The target is Ycf54 from Corallinales: MKRYYFLIATTDFLFFQEPIEEILRERMRHYLSIEKSLDFCLTTNLDFLDTPSLKQIKENIVTPSAAVVSLNPKFIDWLKLRVRYGITGSFTSLSFQQQNSILLVS

Our starting nanobody, numbered sequentially along its chain: EVQLQESGGGLVQAGGSLRLSCAASGSVSSILYAGWYRQAPGKQREVVAVIFRSDDTFYVDSVKGRFTISRDNAKNTVYLQMNSLKPEDTAVYYCNVLVSGPRFQNEWGKGTLVTVSS

Computed backbone of the complex, before any changes:
Amino acid sequence: MKRYYFLIATTDFLFFQEPIEEILRERMRHYLSIEKSLDFCLTTNLDFLDTPSLKQIKENIVTPSAAVVSLNPKFIDWLKLRVRYGITGSFTSLSFQQQNSILLVS
Amino acid sequence: EVQLQESGGGLVQAGGSLRLSCAASGSVSSILYAGWYRQAPGKQREVVAVIFRSDDTFYVDSVKGRFTISRDNAKNTVYLQMNSLKPEDTAVYYCNVLVSGPRFQNEWGKGTLVTVSS
Repeated sequence: MKRYYFLIATTDFLFFQEPIEEILRERMRHYLSIEKSLDFCLTTNLDFLDTPSLKQIKENIVTPSAAVVSLNPKFIDWLKLRVRYGITGSFTSLSFQQQNSILLVS
Repeated sequence: EVQLQESGGGLVQAGGSLRLSCAASGSVSSILYAGWYRQAPGKQREVVAVIFRSDDTFYVDSVKGRFTISRDNAKNTVYLQMNSLKPEDTAVYYCNVLVSGPRFQNEWGKGTLVTVSS
């Protein structure tokens, strides 16, 4: 069971309107340079919101949305401050990393 | 619904080449992000290469200079050209794509086996 941290924003924001691609790409290159396994992803699967503790966040999402998800809370905090947009939070899961990402290692 | 079909795997001798294909079918307008991942027996799945919406790419060091990821949005297909293959490249290769269409969808392929003999 691991705790994951997220930033949720619209698909337009995450895919088209901000330099999210560049941030994620450069973080992947940095992790490679220090031989660290990737611990973040960009995903359209928001099923992790289907828990009682996140119900209010889920109900407030009214447009197509996606998430940056990470095991590192400091990255998500930094990302929120950098882009000044999105909804942040956390969840626990046994299976998330196996099923949900175009950018995860492992 | 979007479905992925991988092809191009097989048995090859060291030093040889293979080209993997991953074709997306169904309600697909374009492939925004795509990646190839591999899993060797007893190992965790690892990223091999990613192509981003901008056409910029990422490669792990072990394949850099030997492998090339590319995308053809006219065919909704992603490729991995694998040159100078080594026995340590032996693995099941999976594609993963983020596609646009009526909605955004992220899908994994079922995998294609690549075996490199010495």

Every structure and outcome here is a computed prediction, not a laboratory measurement.

## Trial 1: Phe52Lys + Phe104Val

If we make Phe52Lys + Phe104Val, predicted binding is far poorer. Originally, binder Phe52 in CDR2 rests against target Glu21, Arg25, Met28 and Leu103, while binder Phe104 in CDR3 covers target Thr11, Phe15 and Phe16. Without both rings, the nanobody cannot be placed reliably, and we cannot apportion the blame.

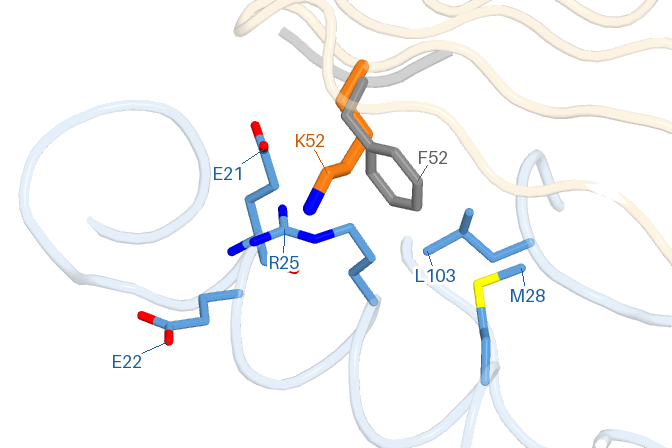
Phe52Lys, laid onto the earlier pose near target Glu21, Arg25 and Met28, with the old side chain gray, the new orange and target residues blue. Only one of the repeated predictions is pictured each time, with dashes for its possible hydrogen bonds; a bond that most other predictions lack is treated as absent in the text.

## Trial 2: Ser54Asn + Phe104Tyr

Predicted binding by the Ser54Asn + Phe104Tyr variant falls far behind the running best, still our starting design. The tyrosine keeps the ring's contacts and adds a hydrogen bond to target Asp12. In CDR2, however, asparagine loses serine's backbone and side-chain hydrogen bonds to target Glu21. That seems the likelier cost, despite a new salt bridge from binder Arg53 to that glutamate.

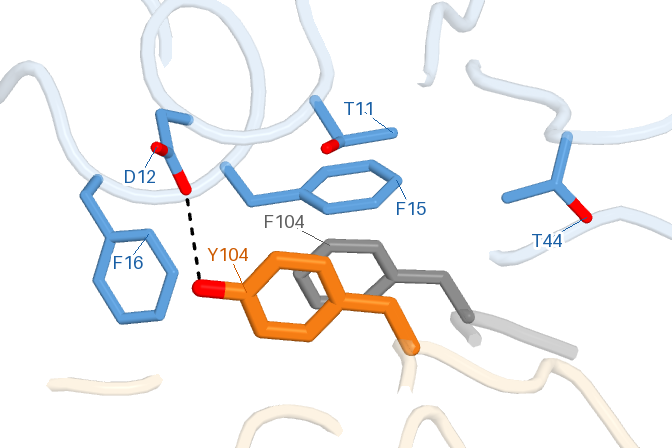
Phe104Tyr beside target Thr11, Asp12, Phe15 and Phe16.

## Trial 3: Leu98Pro

Take Leu98Pro, in CDR3: modelled binding is greatly diminished. The leucine touches target Phe15, whereas the variant has no dependable pose. Proline restricts the backbone and removes an amide hydrogen, so it may distort the loop.

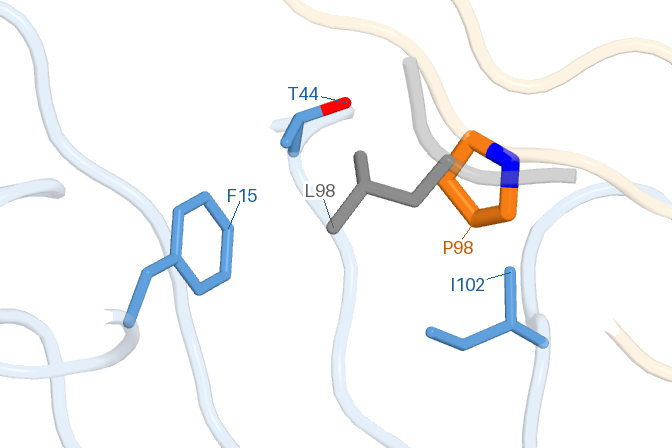
Leu98Pro, laid onto the earlier pose near target Phe15.

## Trial 4: Phe104Val

Incorporating Phe104Val alone is expected to reduce affinity. Valine still reaches target Phe15 but loses Thr11 and Phe16, suggesting it covers too little of this patch. The milder decline implies that Phe52Lys contributed to the first trial's result.

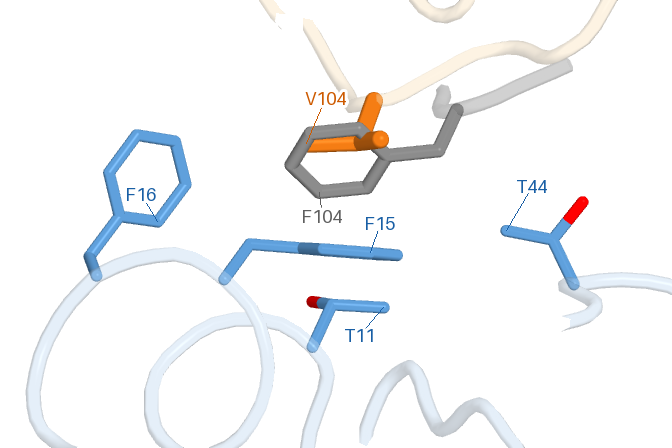
Phe104Val with target Thr11, Phe15 and Phe16.

## Trial 5: Phe52Tyr

With Phe52Tyr introduced, predicted affinity falls. The ring stays against target Glu21 and Arg25 but leaves Met28 and Leu103, and binder Tyr37 loses its hydrogen bond to the backbone of target Ile102. Perhaps the added hydroxyl fits poorly beside those hydrophobic residues.

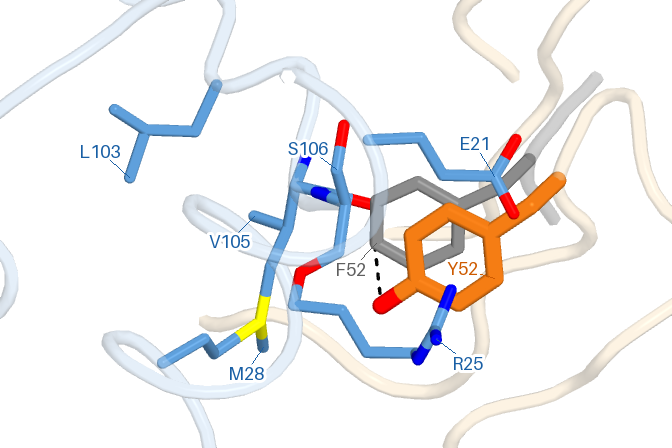
Phe52Tyr among target Glu21, Arg25, Met28 and Leu103.

## Trial 6: Ser54Asn + Asn96Met

If we make Ser54Asn + Asn96Met, binding is expected to be much poorer. Beforehand, the serine bonds to target Glu21, and binder Asn96 in CDR3 contacts target Ile102. Afterward, no convincing complex emerges. Ser54Asn is again a suspect, though methionine may contribute.

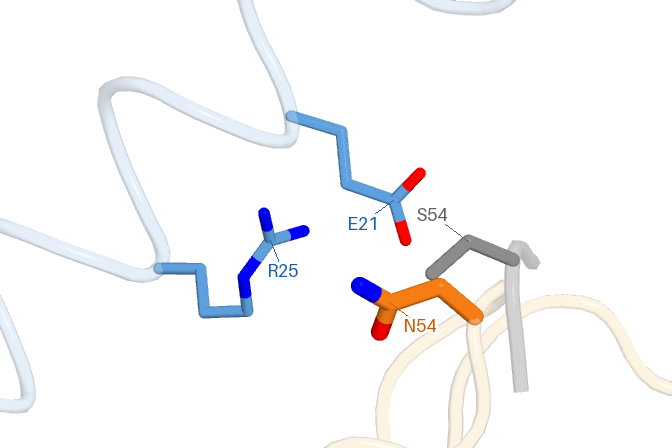
Ser54Asn near target Glu21 and Arg25.

## Trial 7: Val50Gly + Ser54Lys

Computed binding by Val50Gly + Ser54Lys trails the running best by a wide margin. In CDR2, glycine removes the side chain touching target Leu103, while lysine replaces the small hydroxyl group bonded to target Glu21. An opposite charge may be no substitute for that geometry, but the variant's placement is too uncertain to tell.

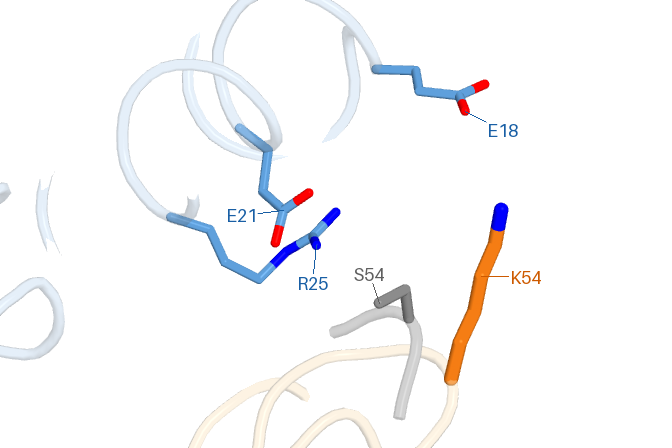
Ser54Lys near target Glu18, Glu21 and Arg25.

## Trial 8: Val50Ala + Phe58Gly

Now Val50Ala + Phe58Gly: predicted binding is sharply diminished. The valine meets target Leu103, and the phenylalanine spans target Met28, Arg29 and Leu32. Trimming both CDR2 side chains leaves no trustworthy pose, plausibly because too much hydrophobic surface disappears.

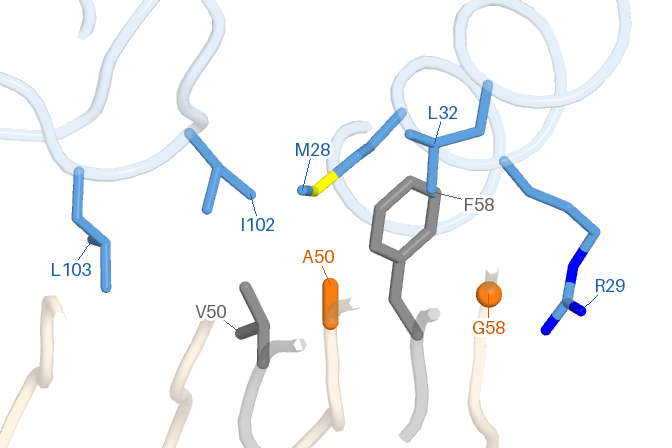
Val50Ala + Phe58Gly with target Met28, Arg29, Leu32 and Leu103.

## Trial 9: Phe52Ile

Incorporating Phe52Ile is predicted to reduce affinity greatly. Of the ring's partners, isoleucine keeps only target Glu21. Nearby, binder Asp56 stops packing against target Arg25, and binder Thr57 loses its backbone hydrogen bond to target Arg29. Hydrophobicity alone seems insufficient here; the flat ring probably matters.

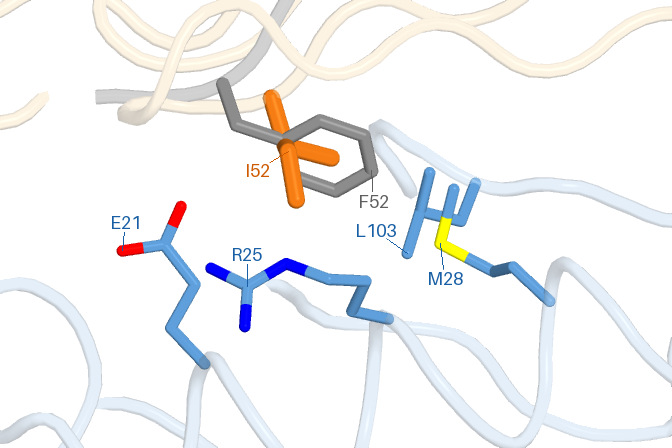
Phe52Ile among target Glu21, Arg25, Met28 and Leu103.

## Trial 10: Ser54Asn + Val97Trp

With Ser54Asn + Val97Trp introduced, computed affinity falls steeply. Binder Val97 in CDR3 only grazes target Ile102, and the variant cannot be positioned with confidence. Disturbing the bonds to target Glu21 is a recurring explanation, although bulky tryptophan could also upset the nanobody's fold.

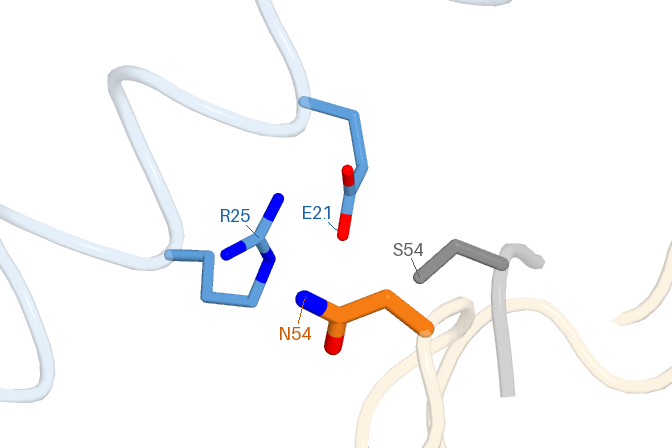
Ser54Asn beside target Glu21 and Arg25.

## Trial 11: Asp56Lys + Asn106Ile

If we make Asp56Lys + Asn106Ile, predicted binding is better, and we carry both forward. In CDR3, an asparagine that scarcely reaches the target becomes an isoleucine nestled against target Thr43, Thr44, Ser101 and Ile102. In CDR2, lysine still lies along target Arg25, giving up aspartate's salt bridge but removing a negative charge near target Glu21. Added packing, relieved repulsion or both could explain the gain.

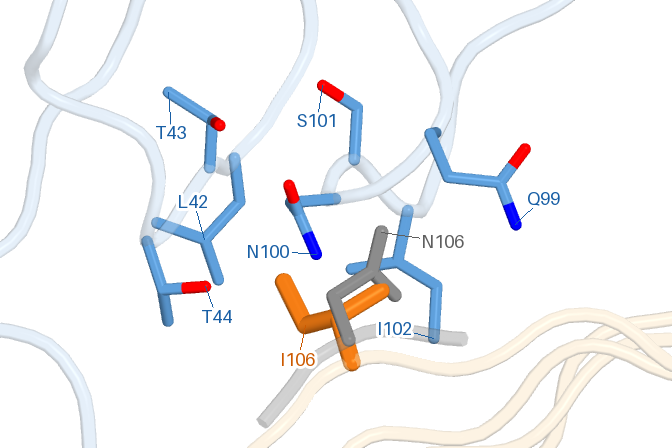
Asn106Ile with target Thr43, Thr44, Ser101 and Ile102.

## Trial 12: Leu32Ile

Modelled binding by the Leu32Ile variant trails the new running best. Both side chains touch target Phe16 from CDR1, but binder Arg53 loses a hydrogen bond to the backbone of target Phe15, and binder Ile106 leaves target Ile102. Branching closer to the backbone may shift the neighboring loops.

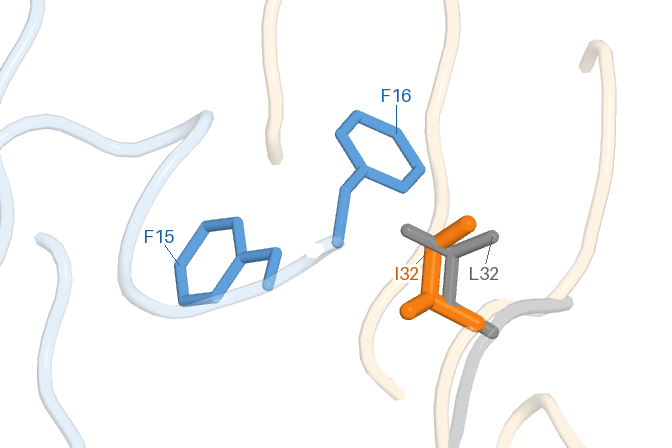
Leu32Ile beside target Phe15 and Phe16.

## Trial 13: Phe52Arg

Consider Phe52Arg: expected binding is greatly diminished. The ring sits against target Glu21 and Arg25 in the running best, while arginine yields no reliable arrangement. Losing the ring's fit probably hurts again, perhaps compounded by repulsion from target Arg25.

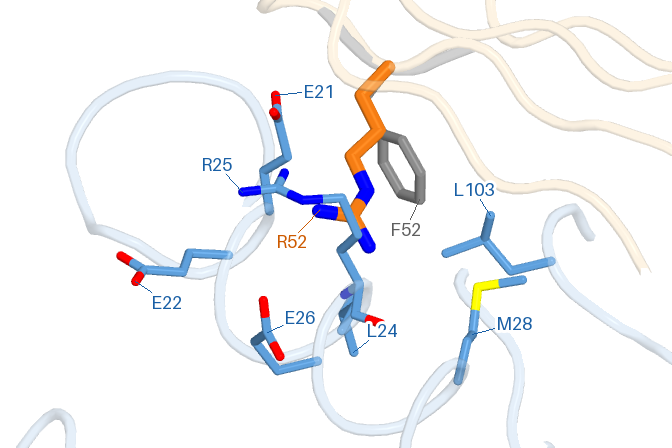
Phe52Arg, laid onto the earlier pose near target Glu21, Arg25 and Met28.

## Trial 14: Leu32Ile + Phe58Val

Incorporating Leu32Ile + Phe58Val is predicted to boost affinity, so both join the running best. Isoleucine keeps the contact with target Phe16. Valine retains target Met28 and Arg29 and trades target Leu32 for Arg25. The binder's framework also gains contacts: Val47 with target Leu32, and Tyr37 and Trp108 with target Leu104. Since Leu32Ile alone is unfavorable, Phe58Val makes the difference in this pairing, perhaps by letting the framework settle closer.

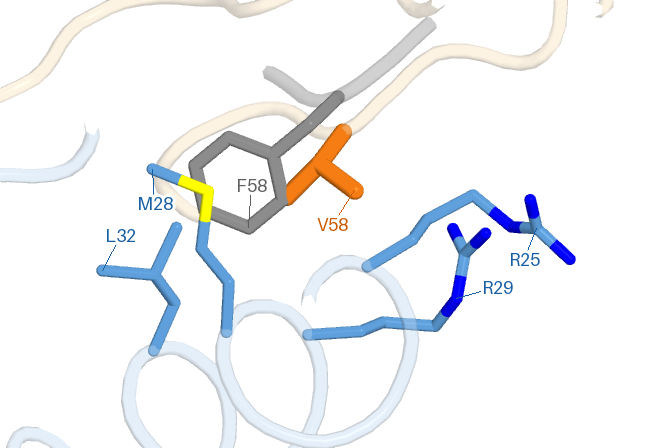
Phe58Val with target Arg25, Met28, Arg29 and Leu32.

## Trial 15: Arg53Tyr + Val97Glu

With Arg53Tyr + Val97Glu introduced, predicted affinity holds about steady, and neither mutation is kept. In CDR2, tyrosine loses arginine's hydrogen bond to the backbone of target Phe16, yet preserves the packing there and its own backbone bond to target Glu21. Glutamate, like valine, only brushes target Ile102. So little changes at the interface that tolerance is plausible.

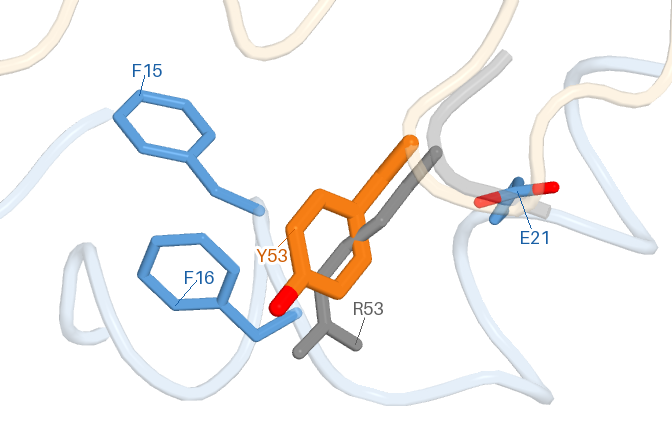
Arg53Tyr near target Phe15, Phe16 and Glu21.

## Trial 16: Phe104Thr

If we make Phe104Thr, computed binding is better, and we keep it. Threonine holds target Thr11 and Phe15 while releasing Phe16. Elsewhere, binder Tyr33 moves from target Ile102 to Leu104, binder Tyr37 does the reverse, and binder Val58 gains target Leu32. Why does threonine help when similarly sized valine hurts? Retaining target Thr11 may matter, but the surrounding design has changed too, and the contacts do not settle it.

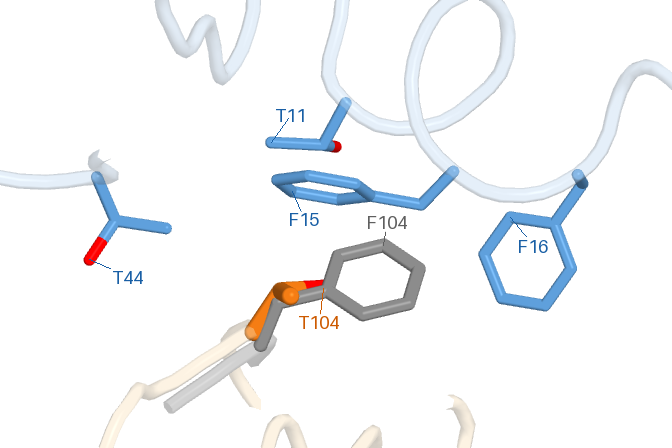
Phe104Thr with target Thr11, Phe15 and Phe16.

## What this target wants

Our best design carries Leu32Ile + Asp56Lys + Phe58Val + Phe104Thr + Asn106Ile and is predicted to bind far better than the start, with a confidently modelled interface: EVQLQESGGGLVQAGGSLRLSCAASGSVSSIIYAGWYRQAPGKQREVVAVIFRSDKTVYVDSVKGRFTISRDNAKNTVYLQMNSLKPEDTAVYYCNVLVSGPRTQIEWGKGTLVTVSS

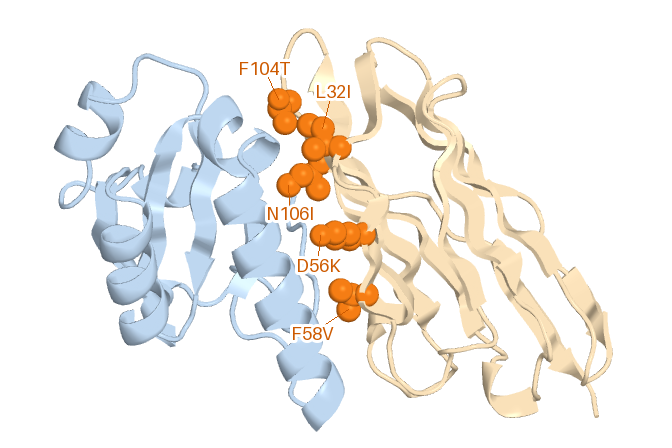
The final complex, with the target pale blue, the binder pale orange and side chains that differ from the start as orange spheres.

The predictions favor a CDR2 fitted closely to the target's helical surface around Glu21 and Arg25. That means phenylalanine at binder position 52, where every replacement tried fares worse, and apparently a small hydrogen-bonding serine at 54, although its mutations always come paired with others.

Around that core, they favor hydrophobic contact from binder Ile32 and Leu98 at the target's Phe15 and Phe16 patch, and from binder Val50 near target Met28. Compact side chains suit two binder positions in this design: valine at 58 and threonine at 104. Binder Ile106, favored together with Lys56, extends the packing to target Thr43, Thr44 and the C-terminal loop.

In the binder, the predictions argue against replacing Phe52, even with tyrosine, lengthening Ser54, putting proline at 98, or stripping down 50 and 58 together.